The target is a bacterial bifunctional deaminase-reductase C-terminal domain-containing protein from Bacteroidales.

Target sequence, possibly one domain of the protein: MAKIQLLAILSMDGCLADMKTEGRWWLRPDCHGISDIYNKATFELSPDYSMTTLIAEHEKQDDNTVYLIEATHQNADFINALLNMRIVDEIIIYTVPFIAGTGFFLFQKKLPISYWKLTEQKSMPGALRHIYRKVDVEDN

Starting minibinder sequence: SSLDKFTKEQLDIMQLKAIALVKFTGGDRNTVPYRNTRETLQRNYGLSDEAFDELFNQAKEIVKKQ

Here is the predicted structure of the unmutated complex.
């Protein structure tokens, strides 16, 4: 099946550190592995993708296809919809060293509970990277 | 060609993505995957419209010959 991969860069308290803005200075492509994540992706997702198409693609037997979406303020509702539909297979989280307080929390309160396996924990200059893989407990 | 400035590693990555795009879309330029892939490659590698069109056409020829 094709893999849907979420990339998120978050404050210590789970708020978006918008990569388009000055917050991007926390991560450098050459020493944080961001370029490698994008290079390994087959396609980038956007909110104009049909959910019907994504569900069909997720069920295909092509294990080499990777769809990547990076969390931003603009696509957060789409990402939470993907999570609610339980089709996100992997989450890559970079935690950067600030507390936003009343910032923009990526994971919305309405999300159902879901379980993930930690597959990577890596310390990087000024950041932590965690990779989580979805665990299919009830759906199988 | 407009692709001569890139390293072999860069071209290999771009070619693989272009081949996947052609296989997924059947070469149809009026699809969401086409638009997003074009935008992504142009942003990440600084591809001109001409460079992307060259890459896409090369990928179409590769898929046709397989």
């Amino acid at each position: 099946m094709a893999k849907i991969q979420l990339l998120a860069i978050l404050s210590m308290d789970g708020c978006l550190a918008d990569m388009k803005t000055e917050g991007r200075w926390w991560l450098r492509p050459d020493c944080h592995g961001i370029s490698d994540i994008y290079n390994k992706a087959t396609f980038e997702l956007s909110p104009d993708y049909s959910m019907t198409t994504l569900i069909a693609e997720h069920e295909k037997q092509d294990d080499n296809t990777v769809y990547l979406i990076e969390a931003t303020h603009q696509n957060a509702d789409f990402i939470n919809a993907l999570l609610n539909m339980r089709i996100v297979d992997e989450i890559i989280i970079y935690t950067v060293p600030f507390i936003a307080g009343t910032g923009f929390f990526l994971f919305q309160k309405k999300l159902p509970i879901s379980y993930w396996k930690l597959t990577e924990q890596k310390s990087m200059p000024g950041a932590l990277r965690h990779i989580y893989r979805k665990v299919d407990v009830e759906d199988n | 060609s407009s692709l001569d400035k890139f390293t072999k590693e860069q071209l290999d990555i771009m070619q693989l993505k272009a081949i996947a795009l052609v296989k997924f879309t059947g070469g149809d330029r009026n699809t969401v995957p086409y638009r997003n892939t074009r935008e992504t490659l142009q942003r990440n590698y600084g591809l001109s419209d001409e460079a992307f069109d060259e890459l896409f056409n090369q990928a179409k020829e590769i898929v046709k010959k397989q």

All structures and effects on binding described here come from computational prediction, not from laboratory measurement.

What happens when Phe24, in the binder's first helix, is changed to Leu?

Result: The substitution is predicted to improve binding, and this variant becomes the running best. Leu24 lies against the target's Phe43 and Glu57, as the ring did. Elsewhere, binder Ala20 meets target Phe43 and binder Asn44 gains a hydrogen bond to target Glu44, while binder Arg35 loses its salt bridge to target Asp48. The smaller hydrophobic side chain may let its neighbors settle closer.

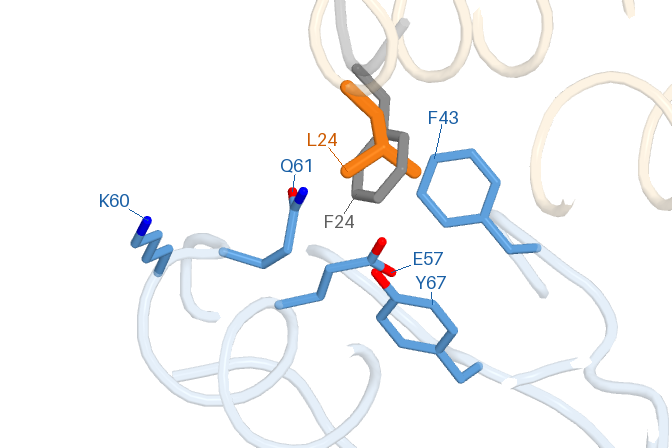
Phe24 to Leu, with the old side chain gray, the new one orange, and target residues Phe43, Glu57, Lys60, Gln61 and Tyr67 blue. Here and below, any dashes link polar atoms that lie close in one sampled model; some don't hold up in repeat predictions, and the text doesn't count them.

How does Lys65 to Ala, in the binder's third helix, compare with the running best?

Result: Predicted binding is about the same, so Lys65 stays. Neither side chain makes a lasting contact with the target from this end of the chain.

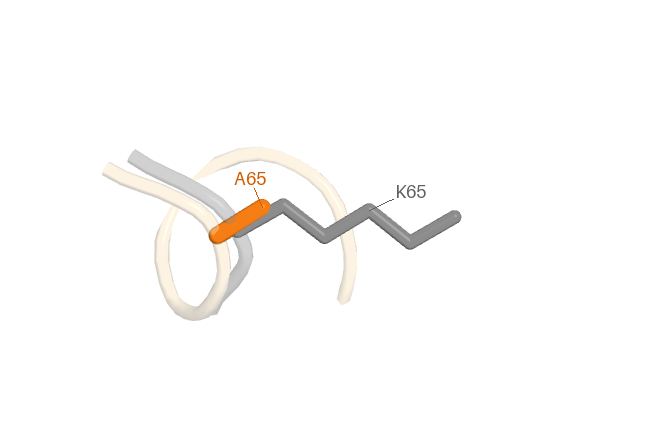
Lys65 to Ala, with no target residue close enough to be drawn.

What does Lys17 to Trp do in the binder's first helix?

Result: It is computed to be strongly unfavorable and is dropped. Lys17 donates hydrogen bonds to the backbone of target Tyr38 and Ala41 and rests against Asn39. With Trp, the binder has no reliable placement on the target. A rigid indole probably cannot replace a flexible chain whose amino group reaches several backbone carbonyls.

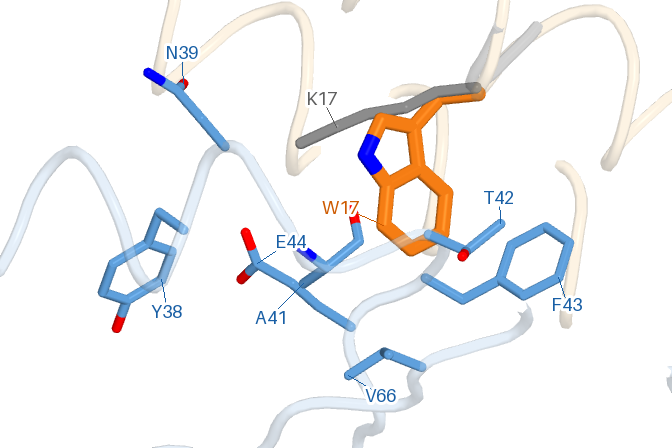
Lys17 to Trp, overlaid on the earlier design's pose, with target residues including Tyr38, Asn39 and Ala41.

What follows from changing the binder's Leu24 to Gly?

Result: The substitution is predicted to impair binding severely, and Leu24 is kept. Leucine covers target Phe43 and Glu57, whereas the glycine variant yields no trustworthy complex. Removing the side chain likely costs hydrophobic packing, and glycine may also loosen the first helix.

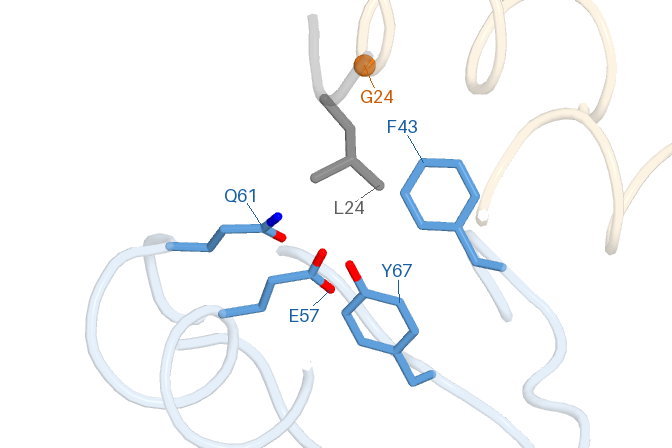
Leu24 to Gly, beside target Phe43, Glu57, Gln61 and Tyr67.

How does the binder fare with Ala20 to Tyr in its first helix?

Result: This variant is computed to be highly unfavorable and is set aside. The Ala20 methyl group sits against target Phe43, and with Tyr the binding arrangement becomes uncertain. The space there is plausibly too tight for a ring.

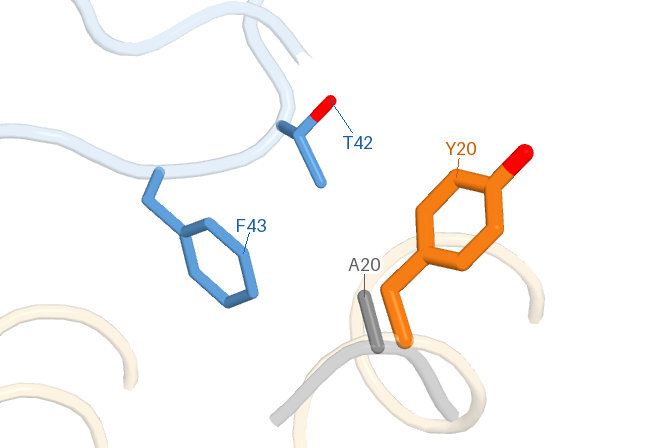
Ala20 to Tyr, beside target Thr42 and Phe43.

What is the effect of Leu21 to Phe, at the next binder position?

Result: Phe is predicted to impair binding greatly, so Leu21 remains. Leucine also touches target Phe43, but the variant cannot be placed with confidence. Aromatic rings can pack well together, yet this spot may not accommodate the broader, stiffer shape.

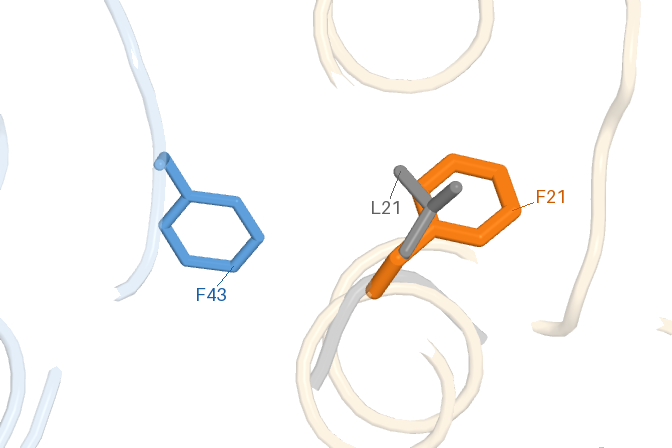
Leu21 to Phe, beside target Phe43.

What happens with Leu16 to Lys, also in the binder's first helix?

Result: The change is computed to be favorable and joins the running best. Neither residue steadily contacts the target. Elsewhere, binder Thr40 gains a hydrogen bond to target Glu44, and binder Asn36 stops resting on target Tyr49. These shifts do not clearly explain the gain.

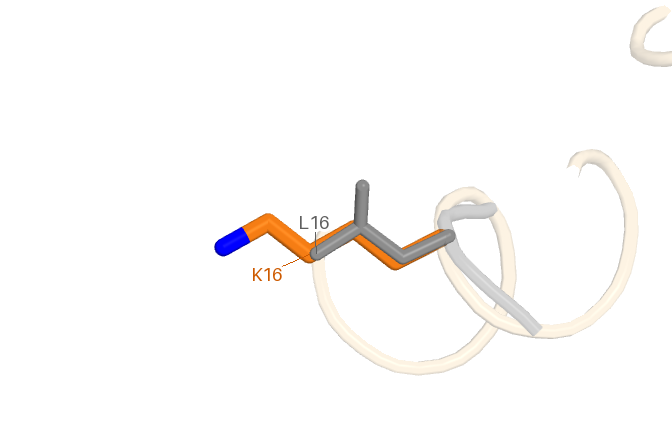
Leu16 to Lys, with no target residue near enough to show.

How does Arg35 to Asn, in the binder's second helix, affect the design?

Result: The computed effect is neutral, and Arg35 stays. Its salt bridge to target Asp48 is present again in the running best, while the shorter, uncharged Asn makes no persistent contact. The ion pair seems to contribute little.

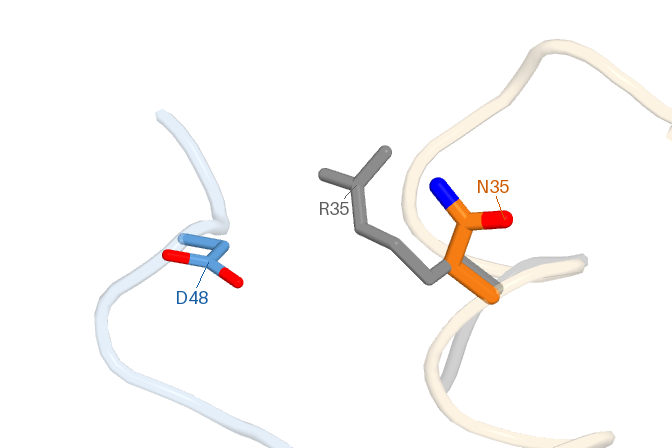
Arg35 to Asn, near target Asp48.

What comes of Thr37 to Val in the binder's second helix?

Result: Val is predicted to impair binding sharply and is not carried forward. Thr37 only grazes target Phe43, whereas Val presses against it. Binder Leu24 gains contact with target Gln61, but hydrogen bonds from binder Thr40 to target Glu44 and from binder Tyr45 to target Asn39 disappear. Exchanging a hydroxyl for a methyl may shift the helix at the expense of polar contacts farther along.

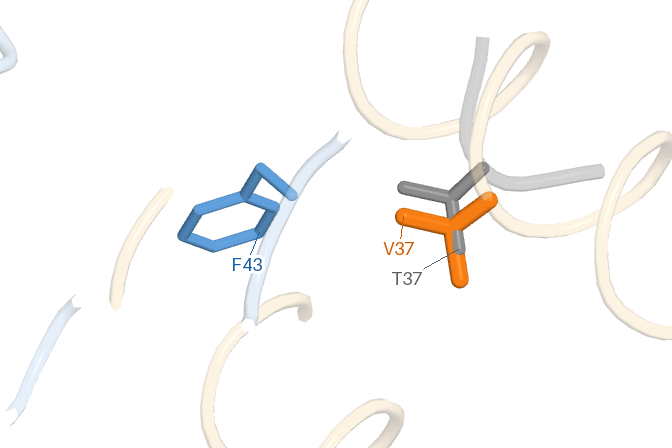
Thr37 to Val, beside target Phe43.

What does Thr40 to Ala do, a turn farther along that binder helix?

Result: It is computed to be strongly favorable, giving a new running best. Thr40 both touches and hydrogen bonds to target Glu44, and Ala keeps only the packing. Relief of crowding, perhaps helped by alanine's preference for helices, may outweigh the lost bond.

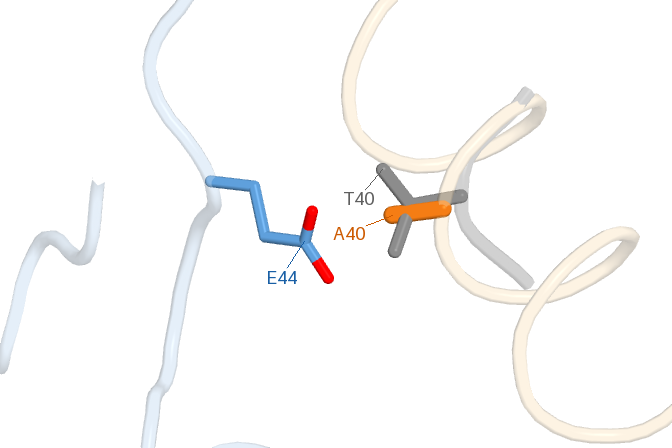
Thr40 to Ala, beside target Glu44.

How does Leu47 to Ala, in a binder loop, compare?

Result: The substitution is predicted to improve binding and is carried forward. Position 47 has no stable target contact before or after, and binder Leu21 loses its contact with target Phe43. The contacts leave this gain unexplained.

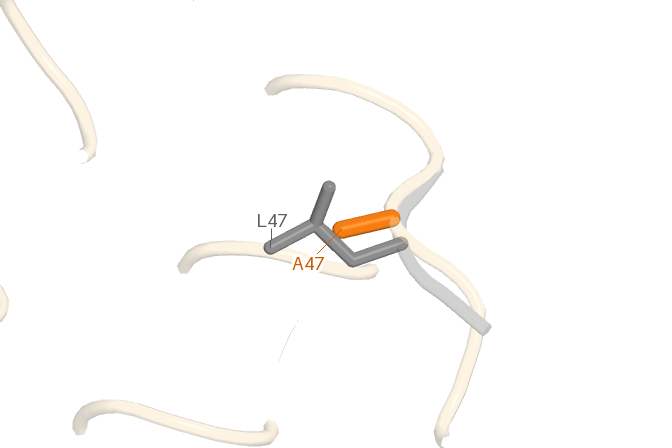
Leu47 to Ala, with no target residue within drawing range.

What happens when the binder's Ala40 is changed to Gly?

Result: Predicted binding hardly moves, and Ala40 is retained. Ala rests on target Glu44 while Gly only brushes it, and binder Arg35 gains a hydrogen bond to target Ser46. This suggests that being small matters more at position 40 than the methyl contact or helix preference.

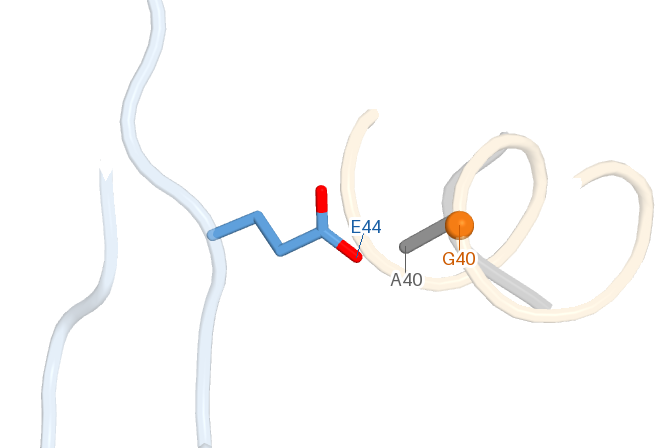
Ala40 to Gly, near target Glu44.

What is the effect of Ile13 to Leu in the binder's first helix?

Result: The variant is computed to be level with the running best, which keeps Ile13. Both isomers lie against target Asn39, so their branching appears unimportant here.

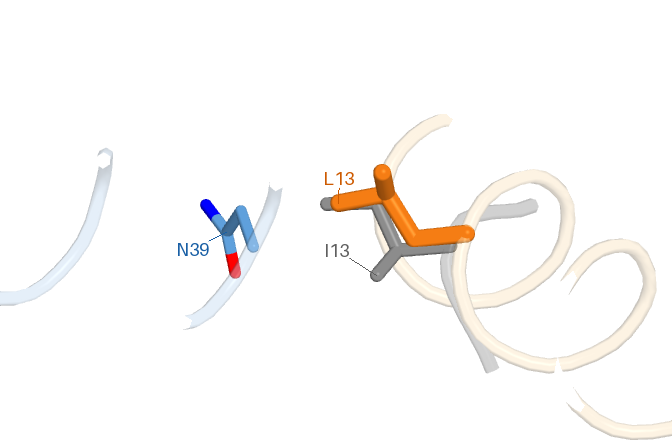
Ile13 to Leu, beside target Asn39.

How does the binder respond to Arg35 to Lys?

Result: No appreciable change in binding is predicted, and the running best stands. Lys preserves the positive charge and takes over the salt bridge with target Asp48.

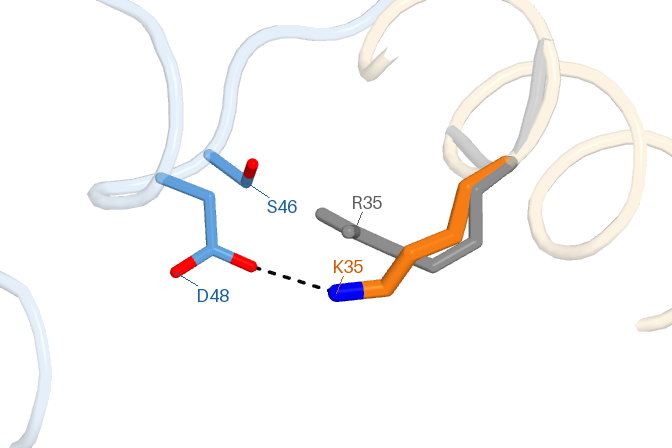
Arg35 to Lys, near target Ser46 and Asp48.

What follows from changing the binder's Ala20 to Ile?

Result: Ile is computed to be very unfavorable and is discarded. It keeps alanine's contact with target Phe43 and adds Thr42, while binder Leu21 returns to target Phe43 and binder Arg35 hydrogen bonds to target Ser46. The added contacts do not account for the loss, though a branched side chain may strain a close fit.

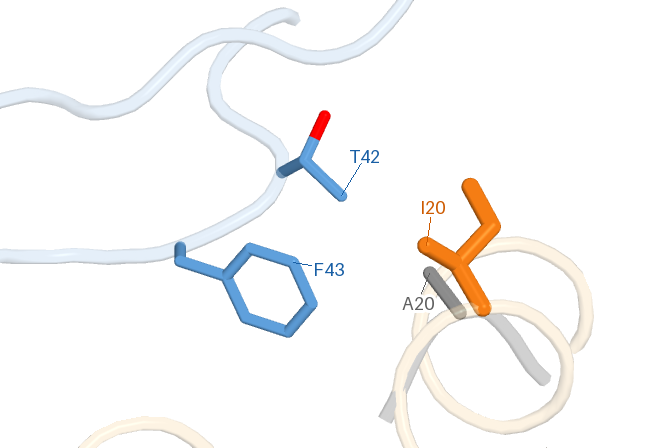
Ala20 to Ile, beside target Thr42 and Phe43.

What does Ala20 to Trp do at the same binder position?

Result: It is predicted to impair binding heavily, so Ala20 stays. Trp reaches target Thr42 as well as the Phe43 that alanine touches. Together with Tyr and Ile, it points to bulk as the likely problem, whether aromatic or aliphatic.

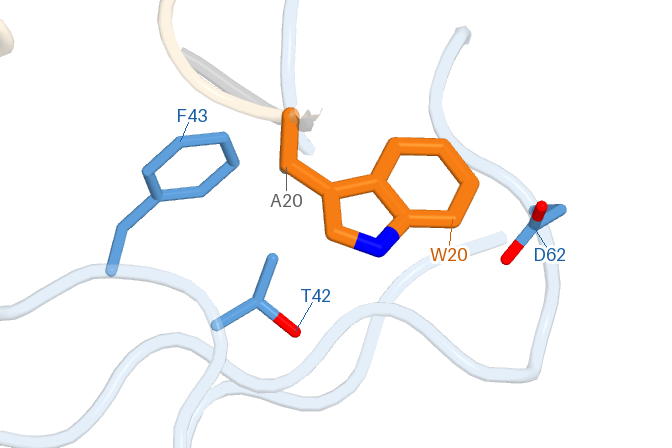
Ala20 to Trp, with target Thr42, Phe43 and Asp62.

How does Arg43 to Tyr fare in the binder's second helix?

Result: The substitution is computed to be neutral and is not adopted. Arg43 forms a salt bridge with target Glu44, and Tyr holds no consistent contact. Competition from water may limit what this ion pair is worth.

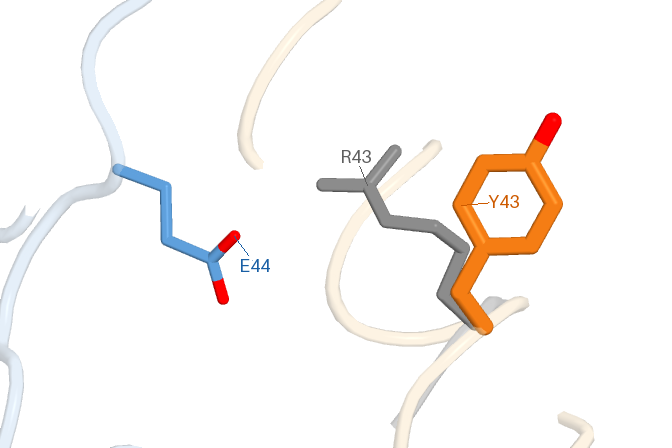
Arg43 to Tyr, near target Glu44.

What comes of changing the binder's Arg35 to Gln?

Result: Binding is predicted to stay much the same, and Arg35 remains. Gln gives up the bridge to target Asp48 without finding another partner, while binder Leu21 regains contact with target Phe43. As with Asn, the charge appears dispensable.

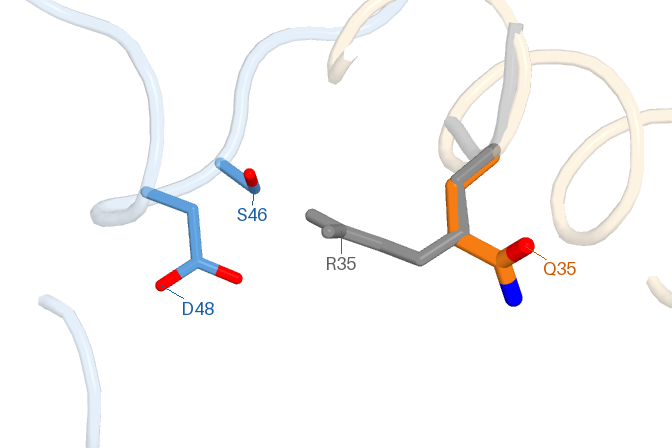
Arg35 to Gln, near target Ser46 and Asp48.

What happens with Ile13 to Gln in the binder?

Result: The computed effect is negligible, and Ile13 is kept. Gln lies against target Asn39 as Ile does. Binder Leu21 also touches target Phe43, and binder Arg35 hydrogen bonds to target Ser46. Position 13 apparently accepts a polar side chain as readily as a hydrophobic one.

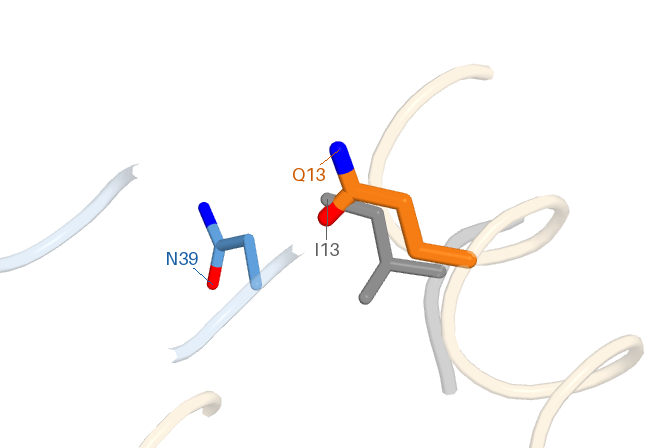
Ile13 to Gln, beside target Asn39.

The best design overall combines Phe24 to Leu, Leu16 to Lys, Thr40 to Ala and Leu47 to Ala. It is predicted to bind far better than the start, and its interface is modelled with confidence.

Final sequence: SSLDKFTKEQLDIMQKKAIALVKLTGGDRNTVPYRNTREALQRNYGASDEAFDELFNQAKEIVKKQ

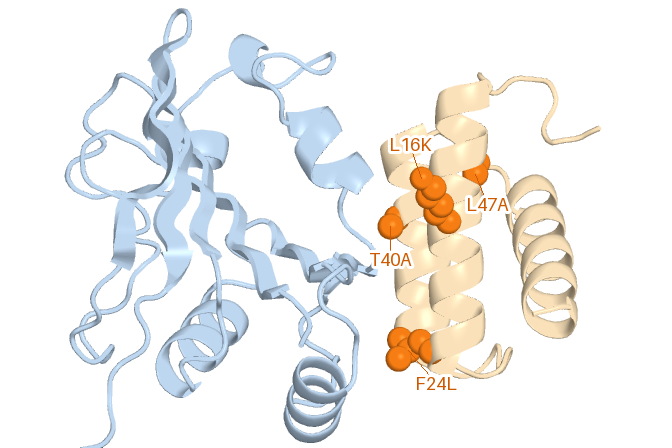
The whole final complex, with the target pale blue, the binder pale orange, and side chains that differ from the start as orange spheres.

The predictions favor a binder whose first helix fits closely around target Phe43 and offers Lys17 to the backbone of target Tyr38 and Ala41. Binder position 20 does best with a small alanine, and position 24 with leucine, ahead of both Phe and Gly. On the second helix, they favor Ala or Gly over Thr at position 40, facing target Glu44. The final model also has hydrogen bonds from binder Asn36 to target Ser46 and the Glu44 backbone, from binder Asn44 to target Glu44, and from binder Tyr45 to target Asn39, with binder Val32 and Pro33 against target Tyr49, although no variant tests those binder residues directly.

The predictions are tolerant at binder position 13, and the salt bridge from either Arg35 or Arg43 can be given up singly. Away from direct contact, they prefer Lys16 and Ala47 to leucines, for unclear reasons. The binder substitutions they most disfavor are Trp at 17, bulky residues at 20, Phe at 21, Gly at 24 and Val at 37, all close to target Phe43.